The target was a RelE family toxin from a type II toxin-antitoxin system of Shewanella. The site was a helical face and its neighboring loops and strands, and the binder was a 122-residue nanobody.

Target sequence: MALSVNWSNSARRQLKAIDTKFKSAILADIDLLSNKQTTGLDICKMMKAKDTFRIRVGDYRIVFVYTRTEPKAIYIEAIGSRGDVYK

Starting nanobody: QVQLQESGGGLVQAGGSLRLSCAAAGRTDAIKALGWFRQAPGKEREFVGTMIWSSGSTYYADSVKGRFIISRDNAKNTVYLQMNSLKPEDTAVYYCAAEDRFARGSTDYQYWGQGTQVTVSS

Modelled complex:
Amino acid sequence: MALSVNWSNSARRQLKAIDTKFKSAILADIDLLSNKQTTGLDICKMMKAKDTFRIRVGDYRIVFVYTRTEPKAIYIEAIGSRGDVYK
Amino acid sequence: QVQLQESGGGLVQAGGSLRLSCAAAGRTDAIKALGWFRQAPGKEREFVGTMIWSSGSTYYADSVKGRFIISRDNAKNTVYLQMNSLKPEDTAVYYCAAEDRFARGSTDYQYWGQGTQVTVSS
């Protein structure tokens, strides 16, 4: 059973700015995450934030919150490039 | 571990239509996305569009959006590229390609077909 996926306004804007090939790869990883098919995902827990995780996809990072208590859900907070130091 | 076979290429007049097929075999449970690339002579290979395997959602390069449609036969491991309103600049070798769901941290497509030629004459 798939988890619900919720998007911050910031994450939605960031996704729209990404070239379609890389956007599709990001969305494919989020789809796998929502189906709990995480074996192949490059997930890292963020130590300074409760229930906050990061998926690495190429040069991109997907920052999400996962609530393990009911109702279980995924909250996509931000999508950024490793090279976004120039922003 | 995933074998891809394209078919359906050929010669077509500008304004015409053509449908390419991609049959997937082997470890098809490893497919995260299955899509299409093309390469014209003297140019780099370019992304055309893809289907996310689990959801069926499709995404297209701007150059083909509205003209090309990716679909899938759910009874078979076959993906199609319906190409409409073809232009001479669509002339290329078209490749079917798949992303491996277990290639951690990658945006690369790991499995490739041999390609099929599409030629659009004016």
């Amino acid at each position: 059973m798939a988890l619900s996926v919720n998007w911050s306004n910031s994450a939605r804007r960031q996704l729209k700015a990404i070239d379609t090939k890389f956007k599709s790869a990001i969305l494919a990883d989020i789809d796998l995450l929502s189906n709990k098919q995480t074996t192949g995902l490059d997930i890292c827990k963020m130590m300074k934030a409760k229930d906050t995780f990061r998926i690495r996809v190429g040069d991109y990072r997907i920052v999400f919150v996962y609530t393990r208590t009911e109702p279980k859900a995924i909250y996509i907070e931000a999508i950024g490039s490793r090279g976004d130091v120039y922003k | 571990q995933v074998q891809l076979q394209e078919s359906g290429g050929g010669l077509v007049q500008a304004g015409g239509s053509l449908r390419l097929s991609c049959a997937a075999a082997g470890r098809t449970d490893a497919i995260k996305a299955l899509g299409w690339f093309r390469q014209a002579p003297g140019k780099e290979r370019e992304f055309v569009g893809t289907m996310i395997w689990s959801s069926g959602s499709t995404y297209y390069a701007d150059s083909v959006k509205g003209r090309f449609i990716i679909s899938r036969d759910n009874a078979k491991n076959t993906v199609y590229l319906q190409m409409n309103s073809l232009k001479p600049e669509d002339t290329a070798v078209y490749y079917c390609a798949a992303e491996d769901r277990f290639a951690r941290g990658s945006t690369d497509y790991q499995y490739w077909g041999q390609g099929t030629q599409v030629t659009v004459s004016s």

Residues are numbered sequentially along each chain, not by an antibody scheme. All structures were computed, and each outcome reflects how a structure prediction model scored the interface, not a measurement.

At the start, the nanobody's framework residues F37 and F47 lay against the target's K21. In CDR1, K32 formed a salt bridge with the target's D29, while I52, S54 and Y59 of CDR2 met the helical stretch from S24 to D31. CDR3 reached the target's T39 to D42 loop, V57 and G58, and also touched F22 and K21. Each step below swapped nanobody residues in the template, the best design up to that point.

The first step, F102D+A103E in CDR3, was far inferior by the score. F102 had rested on the target's T39 and A103 had grazed G40, but the variant could not be placed with confidence. Two new acids near the target's D42 may have been repelled, and an aromatic contact was given up as well.

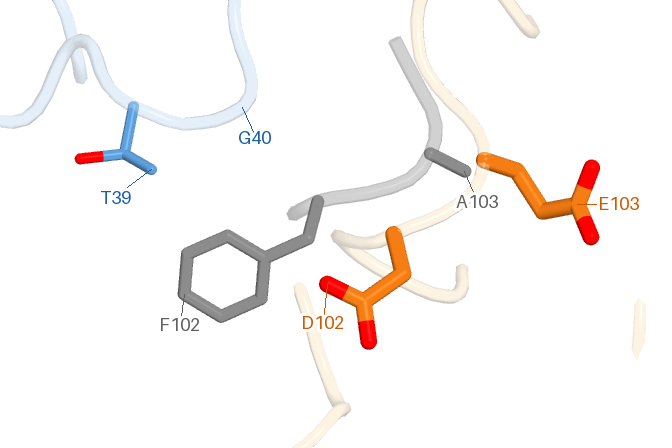
F102D+A103E beside the target's T39 and G40, with old side chains gray, new ones orange and target residues blue. In every panel, a dashed line is a polar contact in that particular model; a bond that most other predictions lack is treated as absent in the text.

E99D+Y109S, also in CDR3, scored as inferior. D99 hydrogen-bonded to the target's S24, where E99 had only brushed A25, but S109 lost the tyrosine's contact with K21. The nanobody shifted, F47 sliding from the target's K21 toward K23 and S24, and I52 leaving L27. A ring can lie along a lysine's hydrocarbon stem, and removing it may have loosened this edge.

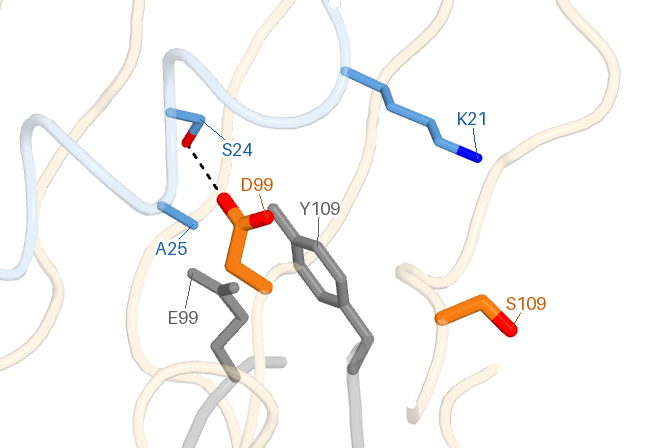
E99D+Y109S with the target's K21, S24 and A25.

With F102N+T107V, the result was inferior by the score. V107 kept threonine's contacts with the target's F22, A25 and V57, whereas N102 only skimmed T39 and G40. The missing ring was the likelier cost, and a new hydrogen bond from the nanobody's R101 to Q37 did not make up the difference.

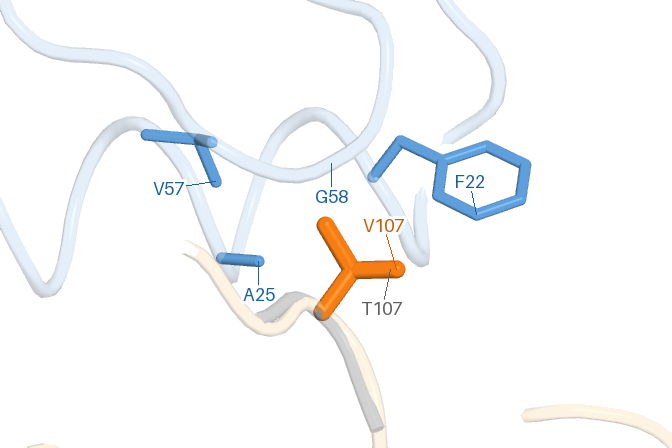
T107V among the target's F22, A25, V57 and G58.

I52L+S54G+R104G proved far inferior. L52 still covered the target's L27 and A28, but G54 lost serine's hydrogen bond to D31. G104 made only a backbone hydrogen bond to the target's G40, where arginine had lain along the loop, bonded to the L41 backbone and paired with D42. The glycines thus stripped away partners for two target acids.

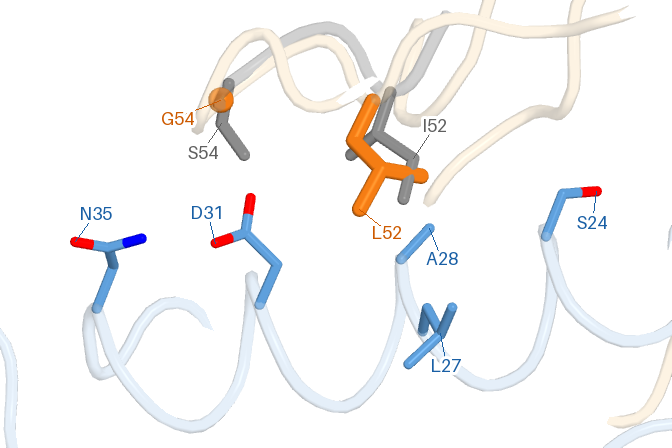
I52L+S54G near the target's L27, A28 and D31.

The score rated S106A+T107Y far inferior, and no reliable pose emerged. In CDR3, S106 had only just reached the target's V57 and G58, while T107 had nestled among F22, A25 and V57. Tyrosine was probably too large for that space.

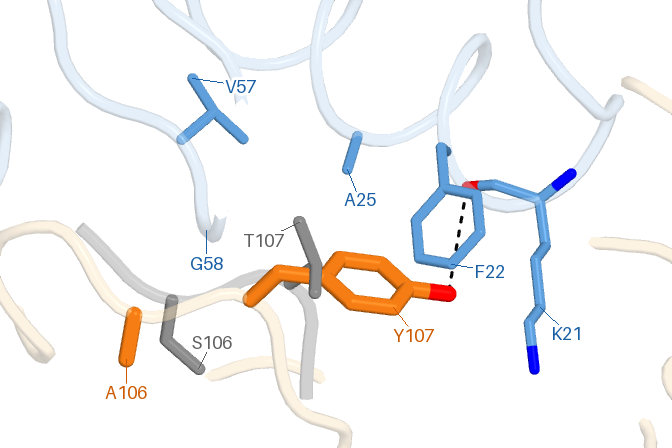
S106A+T107Y beside the target's F22, A25, V57 and G58.

S54D+R104T was likewise far inferior, with an uncertain placement. It put an acid where serine had bonded to the target's D31 and removed the arginine that paired with D42. Both swaps plausibly worked against the site's negative charges.

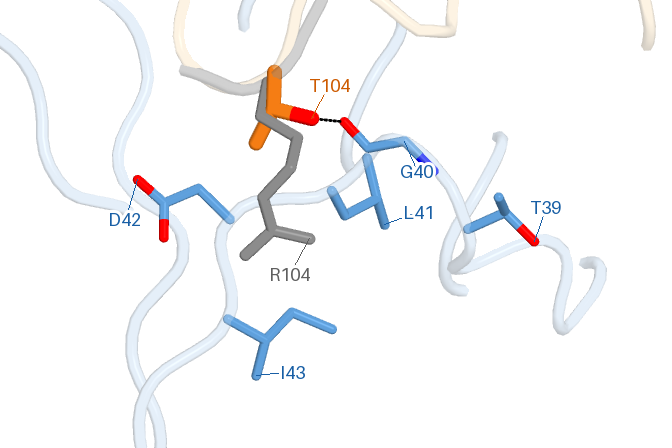
R104T at the target's G40, L41 and D42.

S54P+S55D in CDR2 came out far inferior and had no dependable pose. Both serines had been near the target's D31, S54 bonding to it and S55 just touching. Proline cannot donate a hydrogen bond and restricts the backbone, and aspartate could have repelled D31. All swaps so far were discarded.

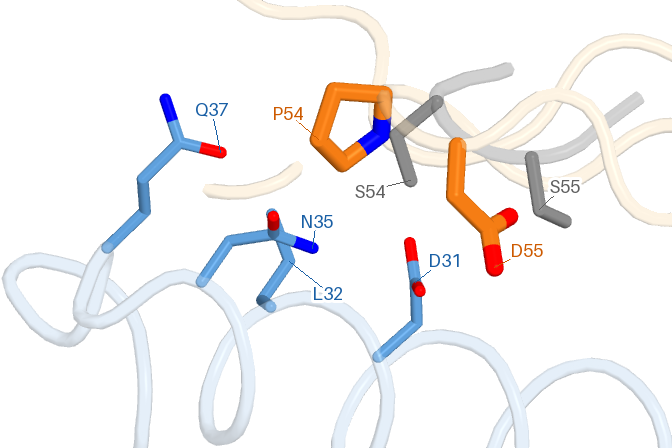
S54P+S55D near the target's D31, L32 and N35.

A33L+T107S was superior by the score and became the template. In CDR1, A33 had made no stable contact, but leucine reached the target's S24, A25 and A28. S107 retained F22 and V57 while giving up A25. Small residues leave room on a helix face for a larger nonpolar partner, so leucine was the likelier source of the gain, though it was not tested alone.

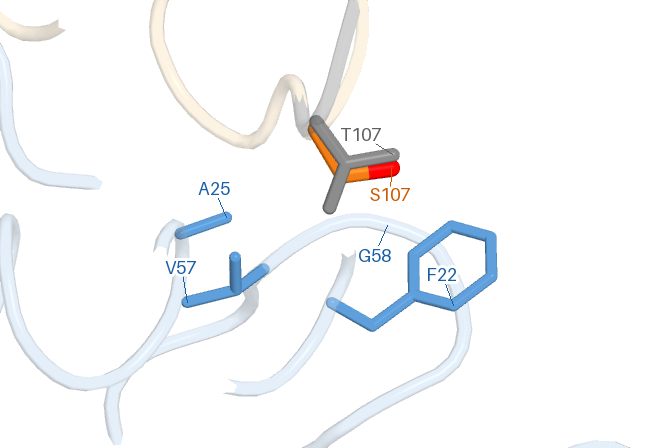
T107S with the target's F22, A25, V57 and G58.

On this template, L33R+S106V was far inferior. R33 touched the same target residues as leucine and added hydrogen bonds to S24 and the K21 backbone, while V106 lost serine's faint contacts. Elsewhere, the nanobody's Y59 gained T20, but F47, S107 and Y109 parted from T20, F22 and K21, respectively. Fitting a long, charged side chain against the helix may have displaced its neighbors.

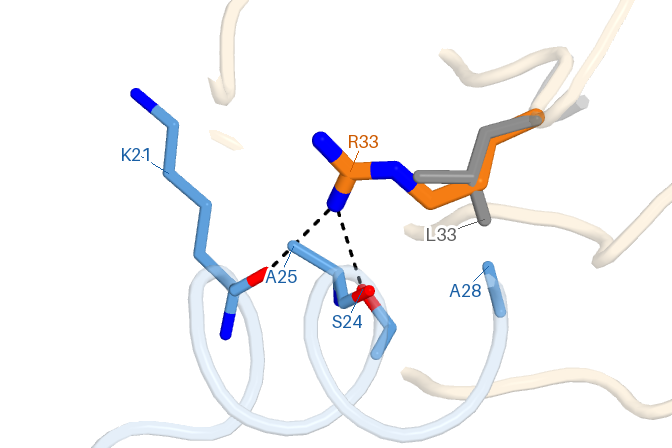
L33R against the target's K21, S24, A25 and A28.

I52V+S54F also scored as far inferior. The shorter V52 kept the target's A28 but no longer reached L27. F54 traded the hydrogen bond to D31 for contact with N35 and Q37, and the nanobody's R104 stopped packing against L41. A ring among polar amides was apparently poor compensation.

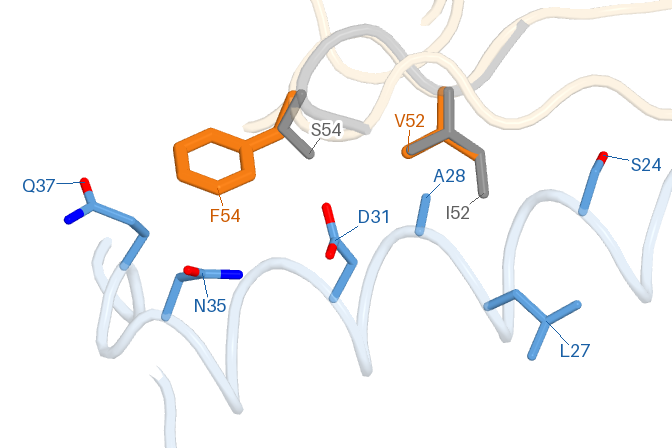
I52V+S54F with the target's L27, A28, D31, N35 and Q37.

S54T+S55R+R104K gave an inferior score. T54 preserved the hydrogen bond to the target's D31, and R55 added a salt bridge to it. K104 still lay along G40, L41 and D42, but without arginine's hydrogen bond or salt bridge. Positive charge alone seemed insufficient here, perhaps because lysine lacks the broad guanidinium group that can engage several acceptors.

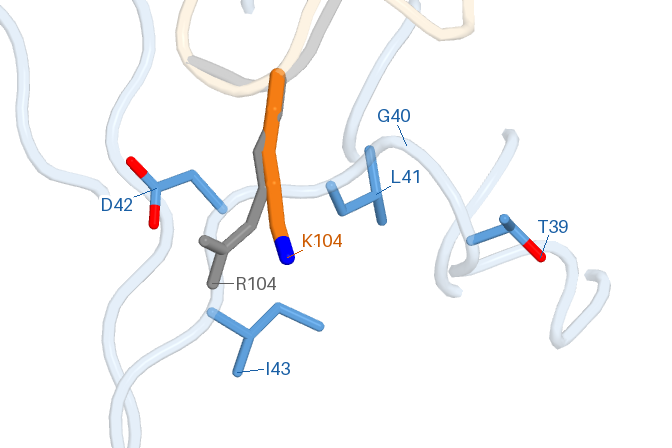
R104K along the target's G40, L41 and D42.

E99I+F102Y was superior by the score and was carried forward. Y102 sat on the target's T39 as phenylalanine had, and I99 made no lasting contact where glutamate had grazed A25. The nanobody's R104 and S107 even lost packing against L41 and V57, respectively. The contacts did not explain the gain, though removing an acid facing an acid-bearing site may have helped.

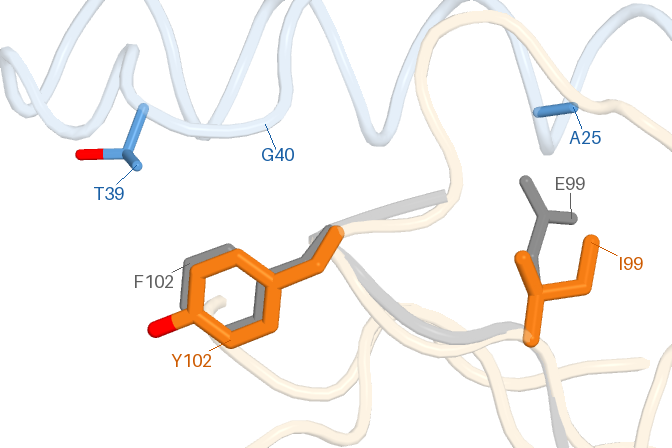
E99I+F102Y near the target's A25, T39 and G40.

Against the new template, R104P+Y109N was far inferior. R104 had hydrogen-bonded to the backbone of the target's G40 and L41, whereas proline, which has no backbone NH, merely brushed G40, D42 and R56. N109 lost the contact with K21. CDR3 therefore gave up two separate footholds.

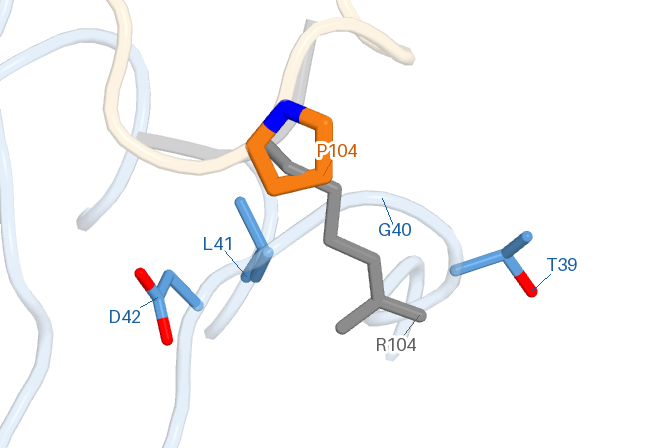
R104P beside the target's T39 to D42 loop.

K32D+I52L+S107L was far inferior too, and its pose could not be trusted. The nanobody's K32 had paired with the target's D29, I52 had covered L27 and A28, and S107 had touched F22. Reversing the charge opposite D29 probably caused repulsion, and L107 may have been crowded, but the effects could not be separated.

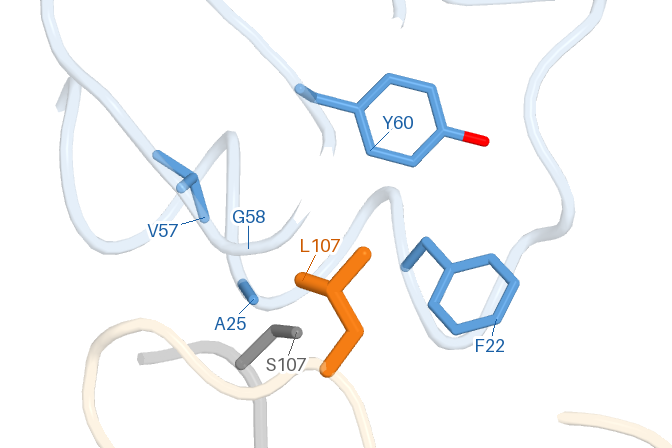
S107L among the target's F22, A25, V57 and G58.

S54R+Y102F+S107V earned a superior score and replaced the template. R54 turned the hydrogen bond with the target's D31 into a salt bridge and also reached N35. V107 added V57 and G58 to serine's contact with F22, and F102 stayed on T39, although the nanobody's L33 lost S24. Charge pairing and a snugger nonpolar fit could both have contributed.

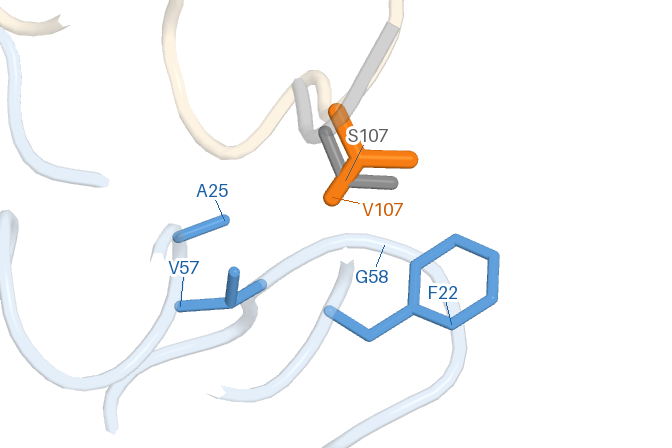
S107V with the target's F22, A25, V57 and G58.

By the score, R54I+Y109T was inferior. I54 still touched the target's D31 and N35 but could form no salt bridge. T109 left K21, as serine and asparagine had before it. The nanobody's Y59 picked up T20, evidently too little to offset these losses.

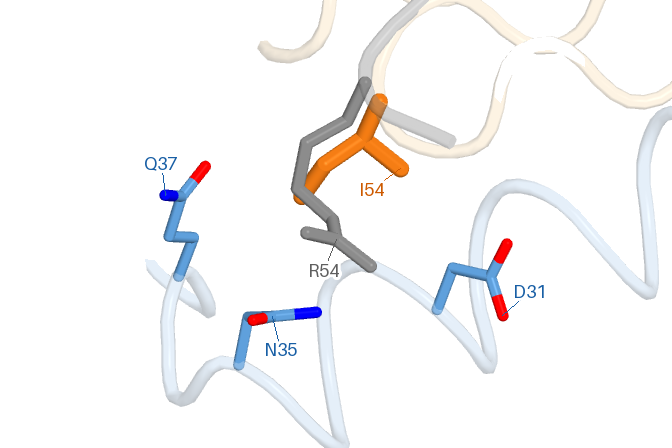
R54I near the target's D31, N35 and Q37.

S55A+Y59R in CDR2 was inferior. A55 grazed the target's D31 just as serine had. Y59 had lain on S24 and L27, and arginine kept L27 but brought its positive charge close to the target's K23, a likely source of repulsion. The nanobody's L33 and T50 gained S24, while Y109 lost K21.

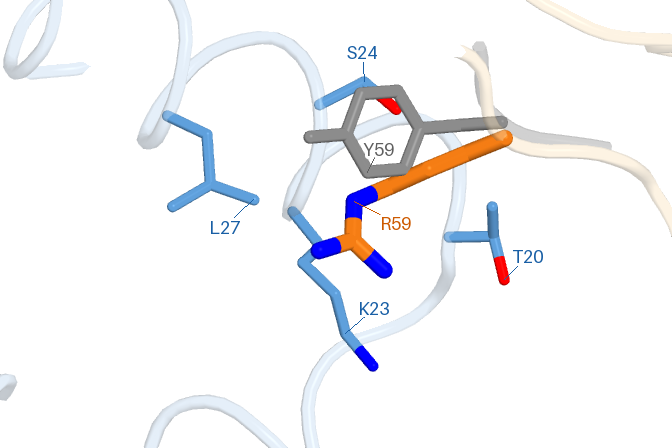
Y59R beside the target's K23, S24 and L27.

R54I+Y59D+F102A ranked as far inferior. D59 formed a salt bridge with the target's K23 and touched T20, but abandoned S24 and L27. I54 moved from D31 and N35 to the target's L32, and A102 exchanged T39 for a slight touch on G40. The nanobody's Y109 again lost K21, despite gains by L33, T50 and R101. With either charge at position 59, the designs fell short, suggesting that tyrosine's packing mattered more than pairing with K23.

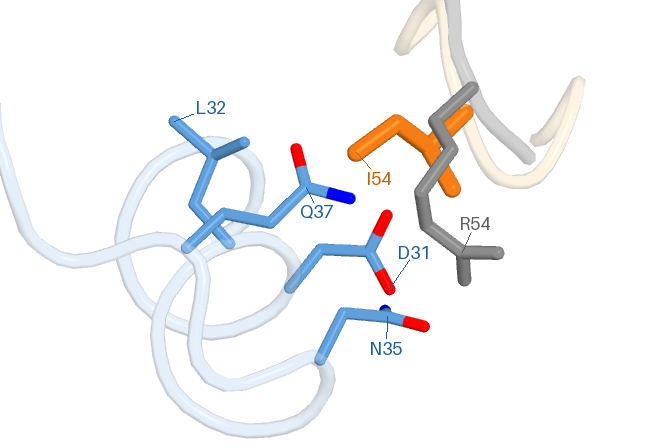
R54I with the target's D31, L32, N35 and Q37.

The best design overall was the template produced by S54R+Y102F+S107V. It differed from the start by A33L+S54R+E99I+T107V, had a confidently predicted interface, and was far superior to the start by the score.

Final nanobody: QVQLQESGGGLVQAGGSLRLSCAAAGRTDAIKLLGWFRQAPGKEREFVGTMIWRSGSTYYADSVKGRFIISRDNAKNTVYLQMNSLKPEDTAVYYCAAIDRFARGSVDYQYWGQGTQVTVSS

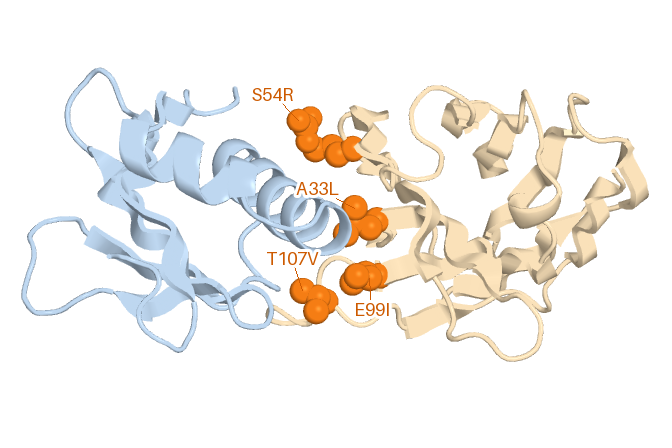
The whole final complex, with the target pale blue, the nanobody pale orange and the side chains that differ from the start as orange spheres.

Because the swaps came in groups, the preference at any one position remained an inference. The predictions favored basic nanobody residues opposite three target acids: K32 for D29, R54 for D31 and R104 for D42, the last also bonding to the loop backbone. They favored nonpolar packing by L33 and I52 on the helix around the target's A25, L27 and A28, and a compact residue such as V107 against F22, V57 and G58. Aromatic rings suited position 59 over the target's S24 and L27, position 102 over T39, and position 109 beside K21, which the framework's F37 and F47 also covered. I99 accompanied a gain without a steady contact of its own.

The predictions argued against acids near the target's D29, D31 or D42, charged residues at nanobody positions 33 and 59, bulk at 107, and any of the tested replacements for R104, even lysine. They also disfavored giving up aromatic packing for a new hydrogen bond or salt bridge.